# Stepwise changes to a nanobody against CyaY

The target was the iron donor protein CyaY from Rhodospirillales.

Target sequence: MDVNEFENLAQKTLEDLFEALDEAIGDVADVDFDNGILTVELDDGRQYIINKHTPNQEIWLSSPLSGAAHYAYGEAQVWTSTRGNEALKAVLAAEFKQITSRNIDLN

Starting nanobody, numbered sequentially along the chain: EVQLVESGGGVVQPGRSLRLSCAASGFDFDYYWMHWVRQAPGKGLEWIGNIWTPGFTNYNPSLKSLVTISRDDSTNTLYLQMNSLRAEDTAIYYCARNDGGDGNYFEGLASWGKGTLVTVSS

Modelled complex:
């Protein structure tokens, strides 16, 4: 994937995630998308950071529950963990369901 | 096994700068928040700061103007740059790793190096 395709895809992915998370949990968490970085601050001060990593063409996640993870865009058109088979959106939905007790749809 | 080895300590004059290194092995270095912590003689542990991925650093507010944390993921090395050293900066300096989460919590530090002594002598 060329760098411009990656940049556009990653930006769109983060924008879509921002809009979905802000709608789903913005009343109980501070969801922010600024300067290409998506953050979710929980009411206890713990923070998610979701950012693009252009040199590797990956999306990088720092989660207060599961730690750091890297995701690459696969042939199924899904951001998939570089160390497993987990999809980025599935991990976030499961973790935010655990945190908020809400069903979260990020597709 | 997780191994963290600090180096670069020694005796230094006040006002000078010093860069400490931490060589990491036994884990995937680029997946973890890494921390620097120090302990002055007879004092408790003082958190200096942490780093994850380029551009994500947090610092103890009282030390923010004096220190810079960096990392080189190609060499699995963590760095602490200290400037304008004072006698009160005399301490054993440790690098440490969290075992989970985003790593910004001091209580989560589970793997530590043996430390390197910095003595600032006027």
């Amino acid at each position: 994937m060329d760098v411009n395709e990656f940049e556009n895809l990653a930006q769109k992915t983060l924008e879509d995630l921002f809009e979905a998370l802000d709608e789903a949990i913005g009343d109980v968490a501070d969801v922010d998308f600024d300067n290409g970085i998506l953050t979710v601050e929980l009411d206890d001060g713990r923070q998610y950071i979701i950012n693009k990593h252009t040199p590797n063409q990956e999306i990088w996640l720092s989660s207060p529950l599961s730690g750091a993870a890297h995701y690459a865009y696969g042939e199924a058109q899904v951001w998939t963990s570089t160390r497993g088979n987990e999809a980025l959106k599935a991990v976030l939905a499961a973790e935010f369901k655990q945190i908020t007790s809400r069903n979260i749809d990020l597709n | 096994e997780v191994q963290l080895v600090e180096s670069g300590g020694g005796v230094v004059q006040p006002g000078r700068s010093l860069r400490l290194s931490c060589a990491a092995s036994g884990f995937d270095f680029d997946y973890y928040w890494m921390h620097w912590v120090r302990q002055a003689p007879g004092k408790g542990l003082e958190w200096i700061g942490n780093i994850w991925t380029p551009g994500f650093t947090n610092y103890n507010p009282s030390l923010k103007s004096l220190v810079t944390i960096s990392r080189d993921d190609s060499t699995n090395t963590l760095y602490l740059q200290m400037n304008s050293l004072r006698a009160e900066d005399t301490a054993i300096y440790y690098c440490a790793r969290n075992d989970g989460g985003d790593g910004n919590y001091f209580e989560g530090l589970a793997s530590w190096g043996k430390g390197t002594l910095v003595t600032v002598s006027s």

Every structure and effect on binding described here was computationally predicted rather than measured.

## 1. D102→N and Y105→G

The first round combined D102→N and Y105→G in the nanobody's CDR3, and the variant scored above the start, becoming the parent sequence. The starting design could not be placed reliably on CyaY. Now N102 hydrogen-bonded to the backbone of target Q47 and S62 and to the S62 side chain, and rested against P64. G105 made no lasting contact. Either the neutral amide or removal of the bulky tyrosine could have helped.

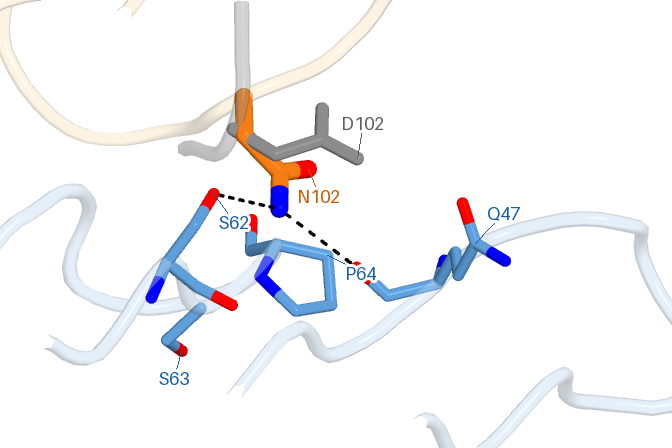
D102→N, with the old side chain gray, the new one orange, and target Q47, S62, S63 and P64 blue. In every panel, a dashed line is a polar contact in that particular model; only those that persist from model to model count as bonds in the text.

## 2. D28→W and W52→L

With D28→W in CDR1 and W52→L in CDR2, the design ranked far worse and was dropped. D28 had formed a salt bridge with target R83, while W52 had lain against target I49, W60, L61, S62 and A68. The variant had no dependable placement, plausibly through losing the charge, the broad ring or both.

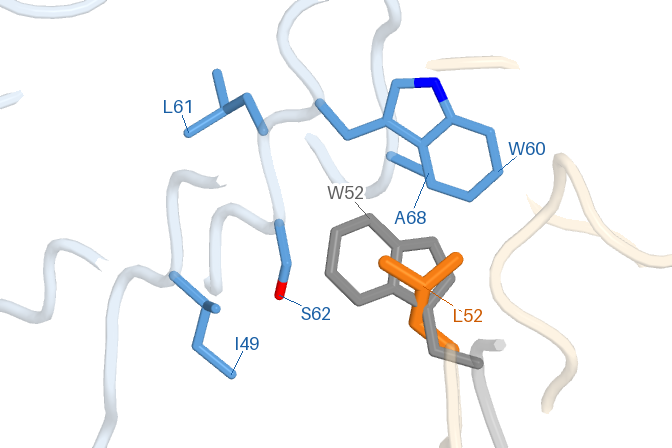
W52→L among target I49, W60, L61, S62 and A68.

## 3. Y31→W

The CDR1 change Y31→W scored level with the parent sequence and was not kept. Tyrosine had contacted target H70 and R83 and hydrogen-bonded to T82. Tryptophan retained both contacts, reached A68 and A69, and hydrogen-bonded to H70 instead, apparently an even exchange.

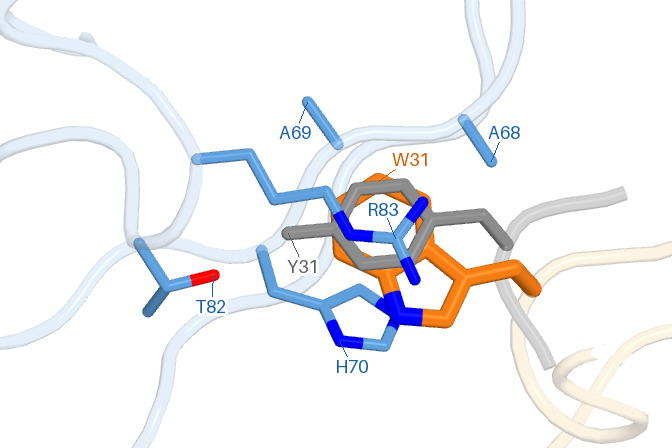
Y31→W beside target A68, A69, H70, T82 and R83.

## 4. W52→F and G105→F

Pairing W52→F in CDR2 with G105→F in CDR3 had a strongly negative predicted effect, and neither was retained. No reliable complex emerged. Phenylalanine may have covered the strand surface around target W60 less fully than tryptophan, or a ring at the previously contact-free position 105 may have disturbed CDR3.

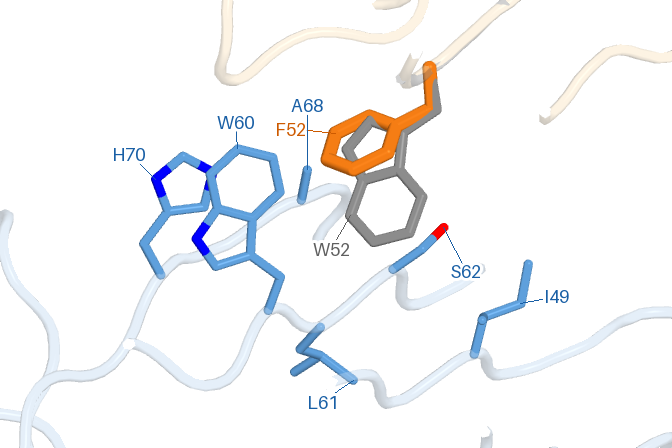
W52→F laid onto the parent sequence's pose, with target I49, W60, L61, S62, A68 and H70.

## 5. A110→M

A110→M, in CDR3, left the ranking essentially unchanged, so alanine stayed. Neither residue engaged the target consistently, suggesting that the longer hydrophobic side chain had nothing there to cover.

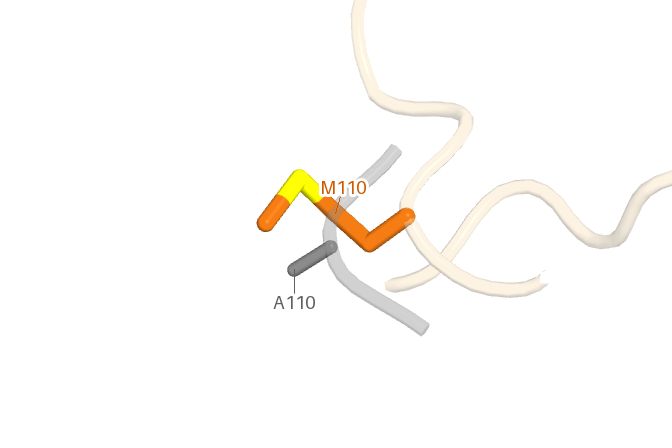
A110→M, with no target residue near enough to show.

## 6. G100→Y and N102→V

After the CDR3 changes G100→Y and N102→V, the modelled interaction got weaker, and both were discarded. G100 had only grazed the target's P64–G67 stretch, whereas Y100 formed a backbone-to-backbone hydrogen bond with G67. V102, lacking an amide, merely brushed target Q47, I49 and S62. Losing asparagine's hydrogen bonds probably outweighed the new one.

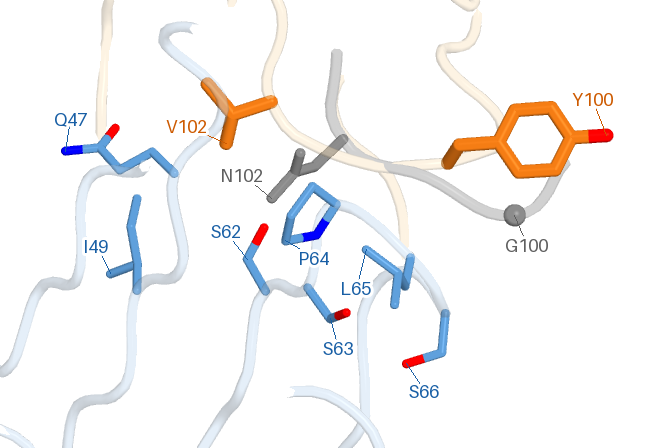
G100→Y and N102→V near target Q47, I49 and S62–S66.

## 7. F56→M and N102→F

A variant carrying F56→M in CDR2 and N102→F in CDR3 scored far below the parent sequence and was set aside. Its position on CyaY was uncertain. The changes removed both a ring lying against target I37 and I49 and the amide bonded to target Q47 and S62; either loss could have mattered.

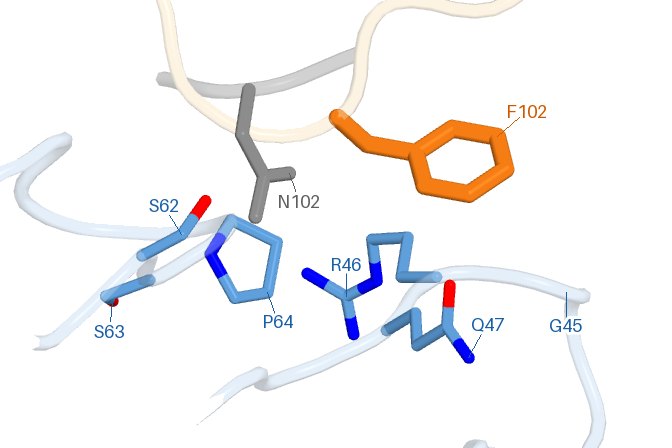
N102→F near target G45–Q47 and S62–P64.

## 8. P54→G and N102→D

P54→G in CDR2, together with the CDR3 reversion N102→D, ranked far worse and was rejected. The model found no convincing arrangement. P54 had lacked stable target contacts, but glycine may have loosened its loop. Aspartate, unlike asparagine, offered no side-chain hydrogen-bond donor for the backbone of target Q47 and S62.

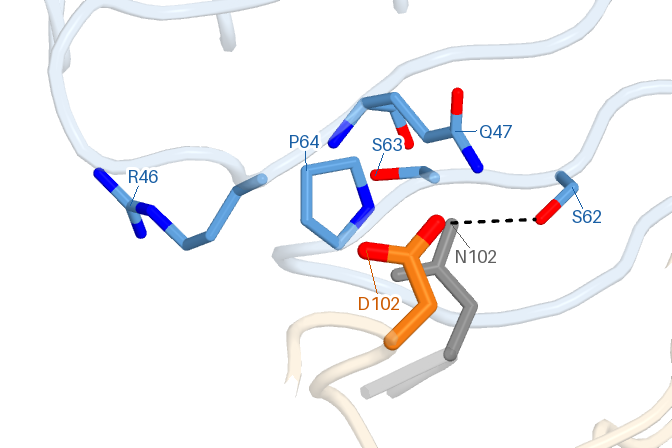
N102→D beside target R46, Q47 and S62–P64.

## 9. N58→R and N102→D

When N58→R in CDR2 accompanied N102→D, the predicted effect was negative, and the parent sequence stood. R58 hydrogen-bonded to target Q47, where N58 had held no regular partner, and binder Y31 gained a hydrogen bond to target R83. D102 still touched target Q47 and bonded to its backbone, but lost S62 and P64, which likely cost more than the additions returned.

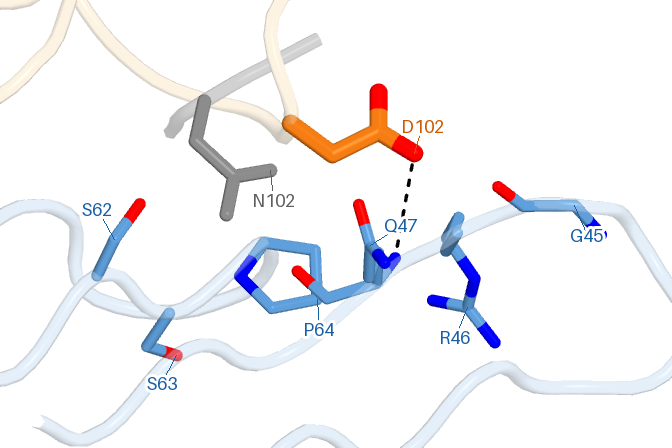
N102→D with target G45–Q47 and S62–P64.

## 10. W33→Y and G100→M

W33→Y in CDR1 and G100→M in CDR3 made the modelled interaction much weaker and went no further. W33 had hydrogen-bonded to target S62, and G100 had skimmed the adjoining loop; the variant could not be positioned with confidence. Tyrosine may have missed that bond, or methionine may have crowded the loop.

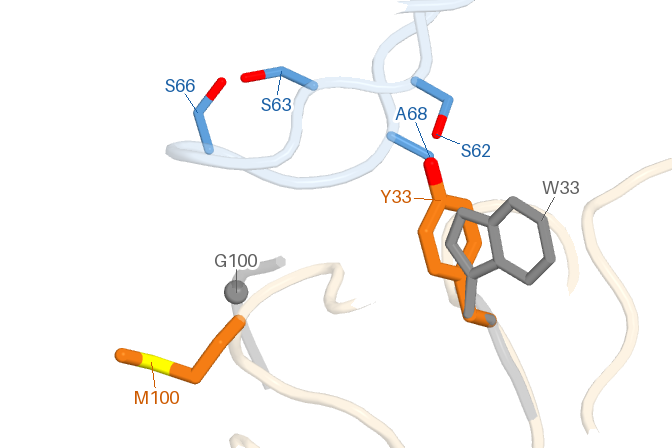
W33→Y and G100→M laid onto the parent sequence's pose, with target S62, S63, S66 and A68.

## 11. F56→Y and N58→R

The CDR2 pair F56→Y and N58→R scored far above the parent sequence and was carried forward. Y56 preserved the ring's contacts with target I37 and I49, and the long R58 side chain again hydrogen-bonded to target Q47. Elsewhere, binder Y31 and the D30 backbone gained hydrogen bonds to target H70, and Y31 met target A68. The interface may have settled more closely overall, although neither change was tested alone.

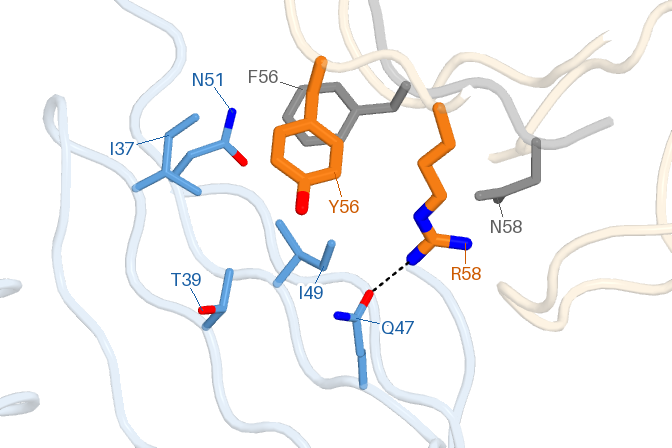
F56→Y and N58→R against target I37, T39, Q47, I49 and N51.

## 12. W33→V and W52→F

For W33→V in CDR1 with W52→F in CDR2, the predicted effect was strongly negative, so both tryptophans remained. No trustworthy complex was obtained. Valine could not reproduce W33's hydrogen bond to target S62, and phenylalanine presumably offered less surface to target I49, W60, S62 and A68.

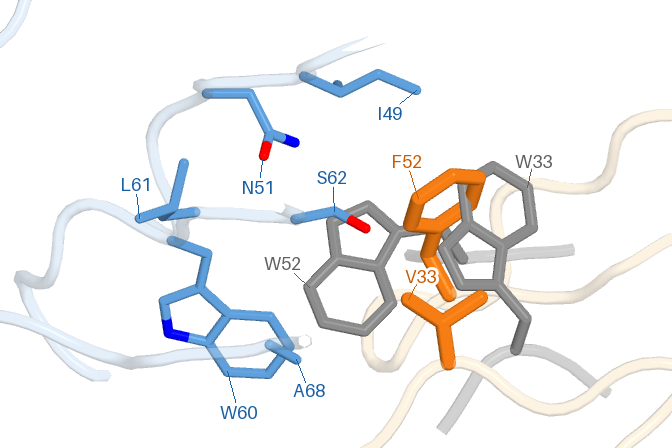
W33→V and W52→F among target I49, N51, W60–S62 and A68.

## 13. A110→D

The single CDR3 change A110→D ranked better and entered the parent sequence. Like alanine, aspartate had no persistent partner on the target, so the contacts did not explain the gain.

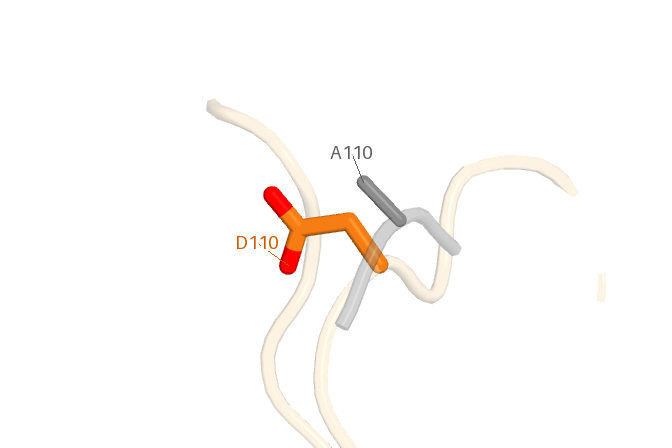
A110→D, with no target residue within drawing distance.

## 14. P54→G and N102→D

Repeated on the updated parent sequence, P54→G and N102→D scored far below it and were again discarded. G54 lightly touched target N51, while D102 lay against target P64 without asparagine's hydrogen bonds to Q47 and S62. Binder W33 gained packing with target S62, and G100 a backbone hydrogen bond with target A68, but binder Y31 and Y56 lost target A68 and I37, respectively. This suggested a less favorable seating of the loops.

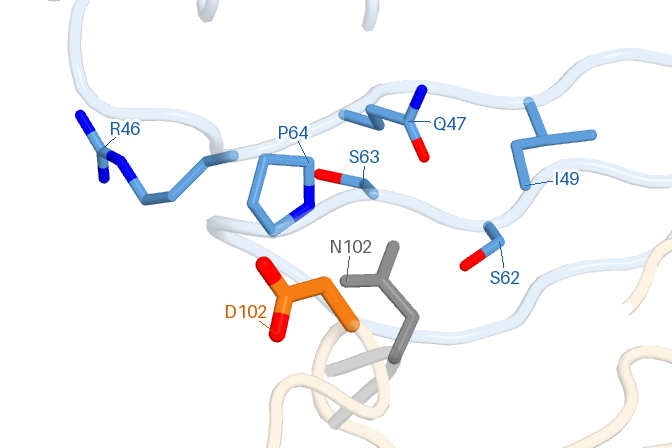
N102→D near target R46, Q47, I49 and S62–P64.

## 15. G100→Q

G100→Q in CDR3 had a neutral predicted effect and was not adopted. Glycine had made only glancing contact with target G67, and glutamine found no consistent partner. The position apparently tolerated this side chain without benefiting from it.

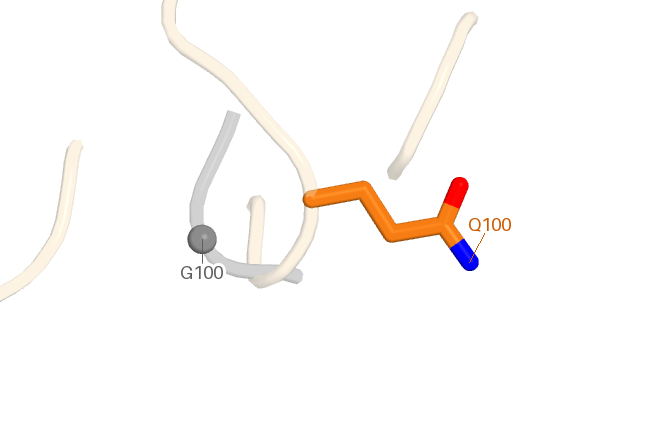
G100→Q, with no target residue close enough to appear.

## 16. R58→Y and N102→F

With R58→Y in CDR2 and N102→F in CDR3, the modelled interaction got much weaker, and neither was kept. The variant lacked a reliable orientation. R58 had hydrogen-bonded to target Q47, and N102 to that residue's backbone and to S62, a polar network that the rings probably could not replace.

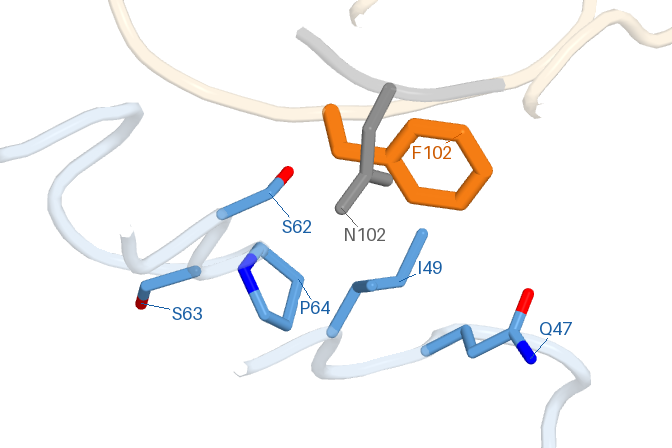
N102→F beside target Q47, I49 and S62–P64.

## The final design and the target's preferences

The best design came from round 13 and ranked far better than the start, with a confidently predicted interface. It carried F56→Y, N58→R, D102→N, Y105→G and A110→D.

Final sequence: EVQLVESGGGVVQPGRSLRLSCAASGFDFDYYWMHWVRQAPGKGLEWIGNIWTPGYTRYNPSLKSLVTISRDDSTNTLYLQMNSLRAEDTAIYYCARNDGGNGNGFEGLDSWGKGTLVTVSS

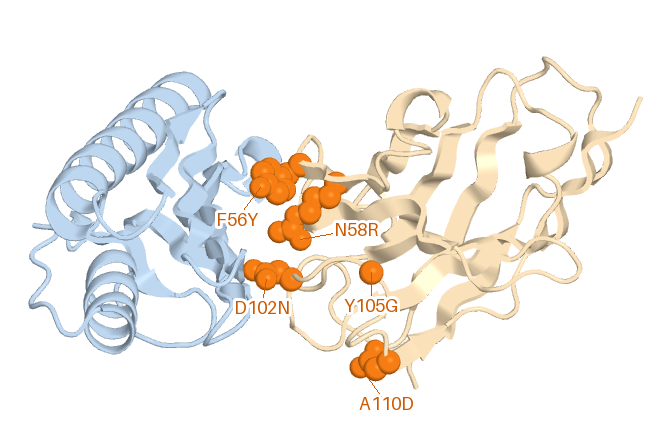
The final complex, with CyaY pale blue, the nanobody pale orange and side chains differing from the start as orange spheres.

The predictions favored large aromatic residues over the target's strands. Binder W52 covered target W60, L61, S62 and A68 and hydrogen-bonded to N51, while binder T53 also met W60. Binder W33 contacted target I49 and hydrogen-bonded to S62, and binder Y56 lay across target I37, T39 and I49.

Around this core, they favored polar partners: a neutral amide at binder position 102 for target S62 and the Q47 backbone, arginine at 58 for target Q47, and aspartate at 28 for target R83. Binder D30 and Y31 both engaged target H70, with tryptophan tolerated at 31. Glycine at 105 and aspartate at 110 belonged to the preferred design despite lacking stable contacts.

The changes to avoid were smaller residues at 33 or 52 and acidic or hydrophobic replacements for N102. Every such variant ranked worse, although each carried two changes, so the importance of any single position remained an inference.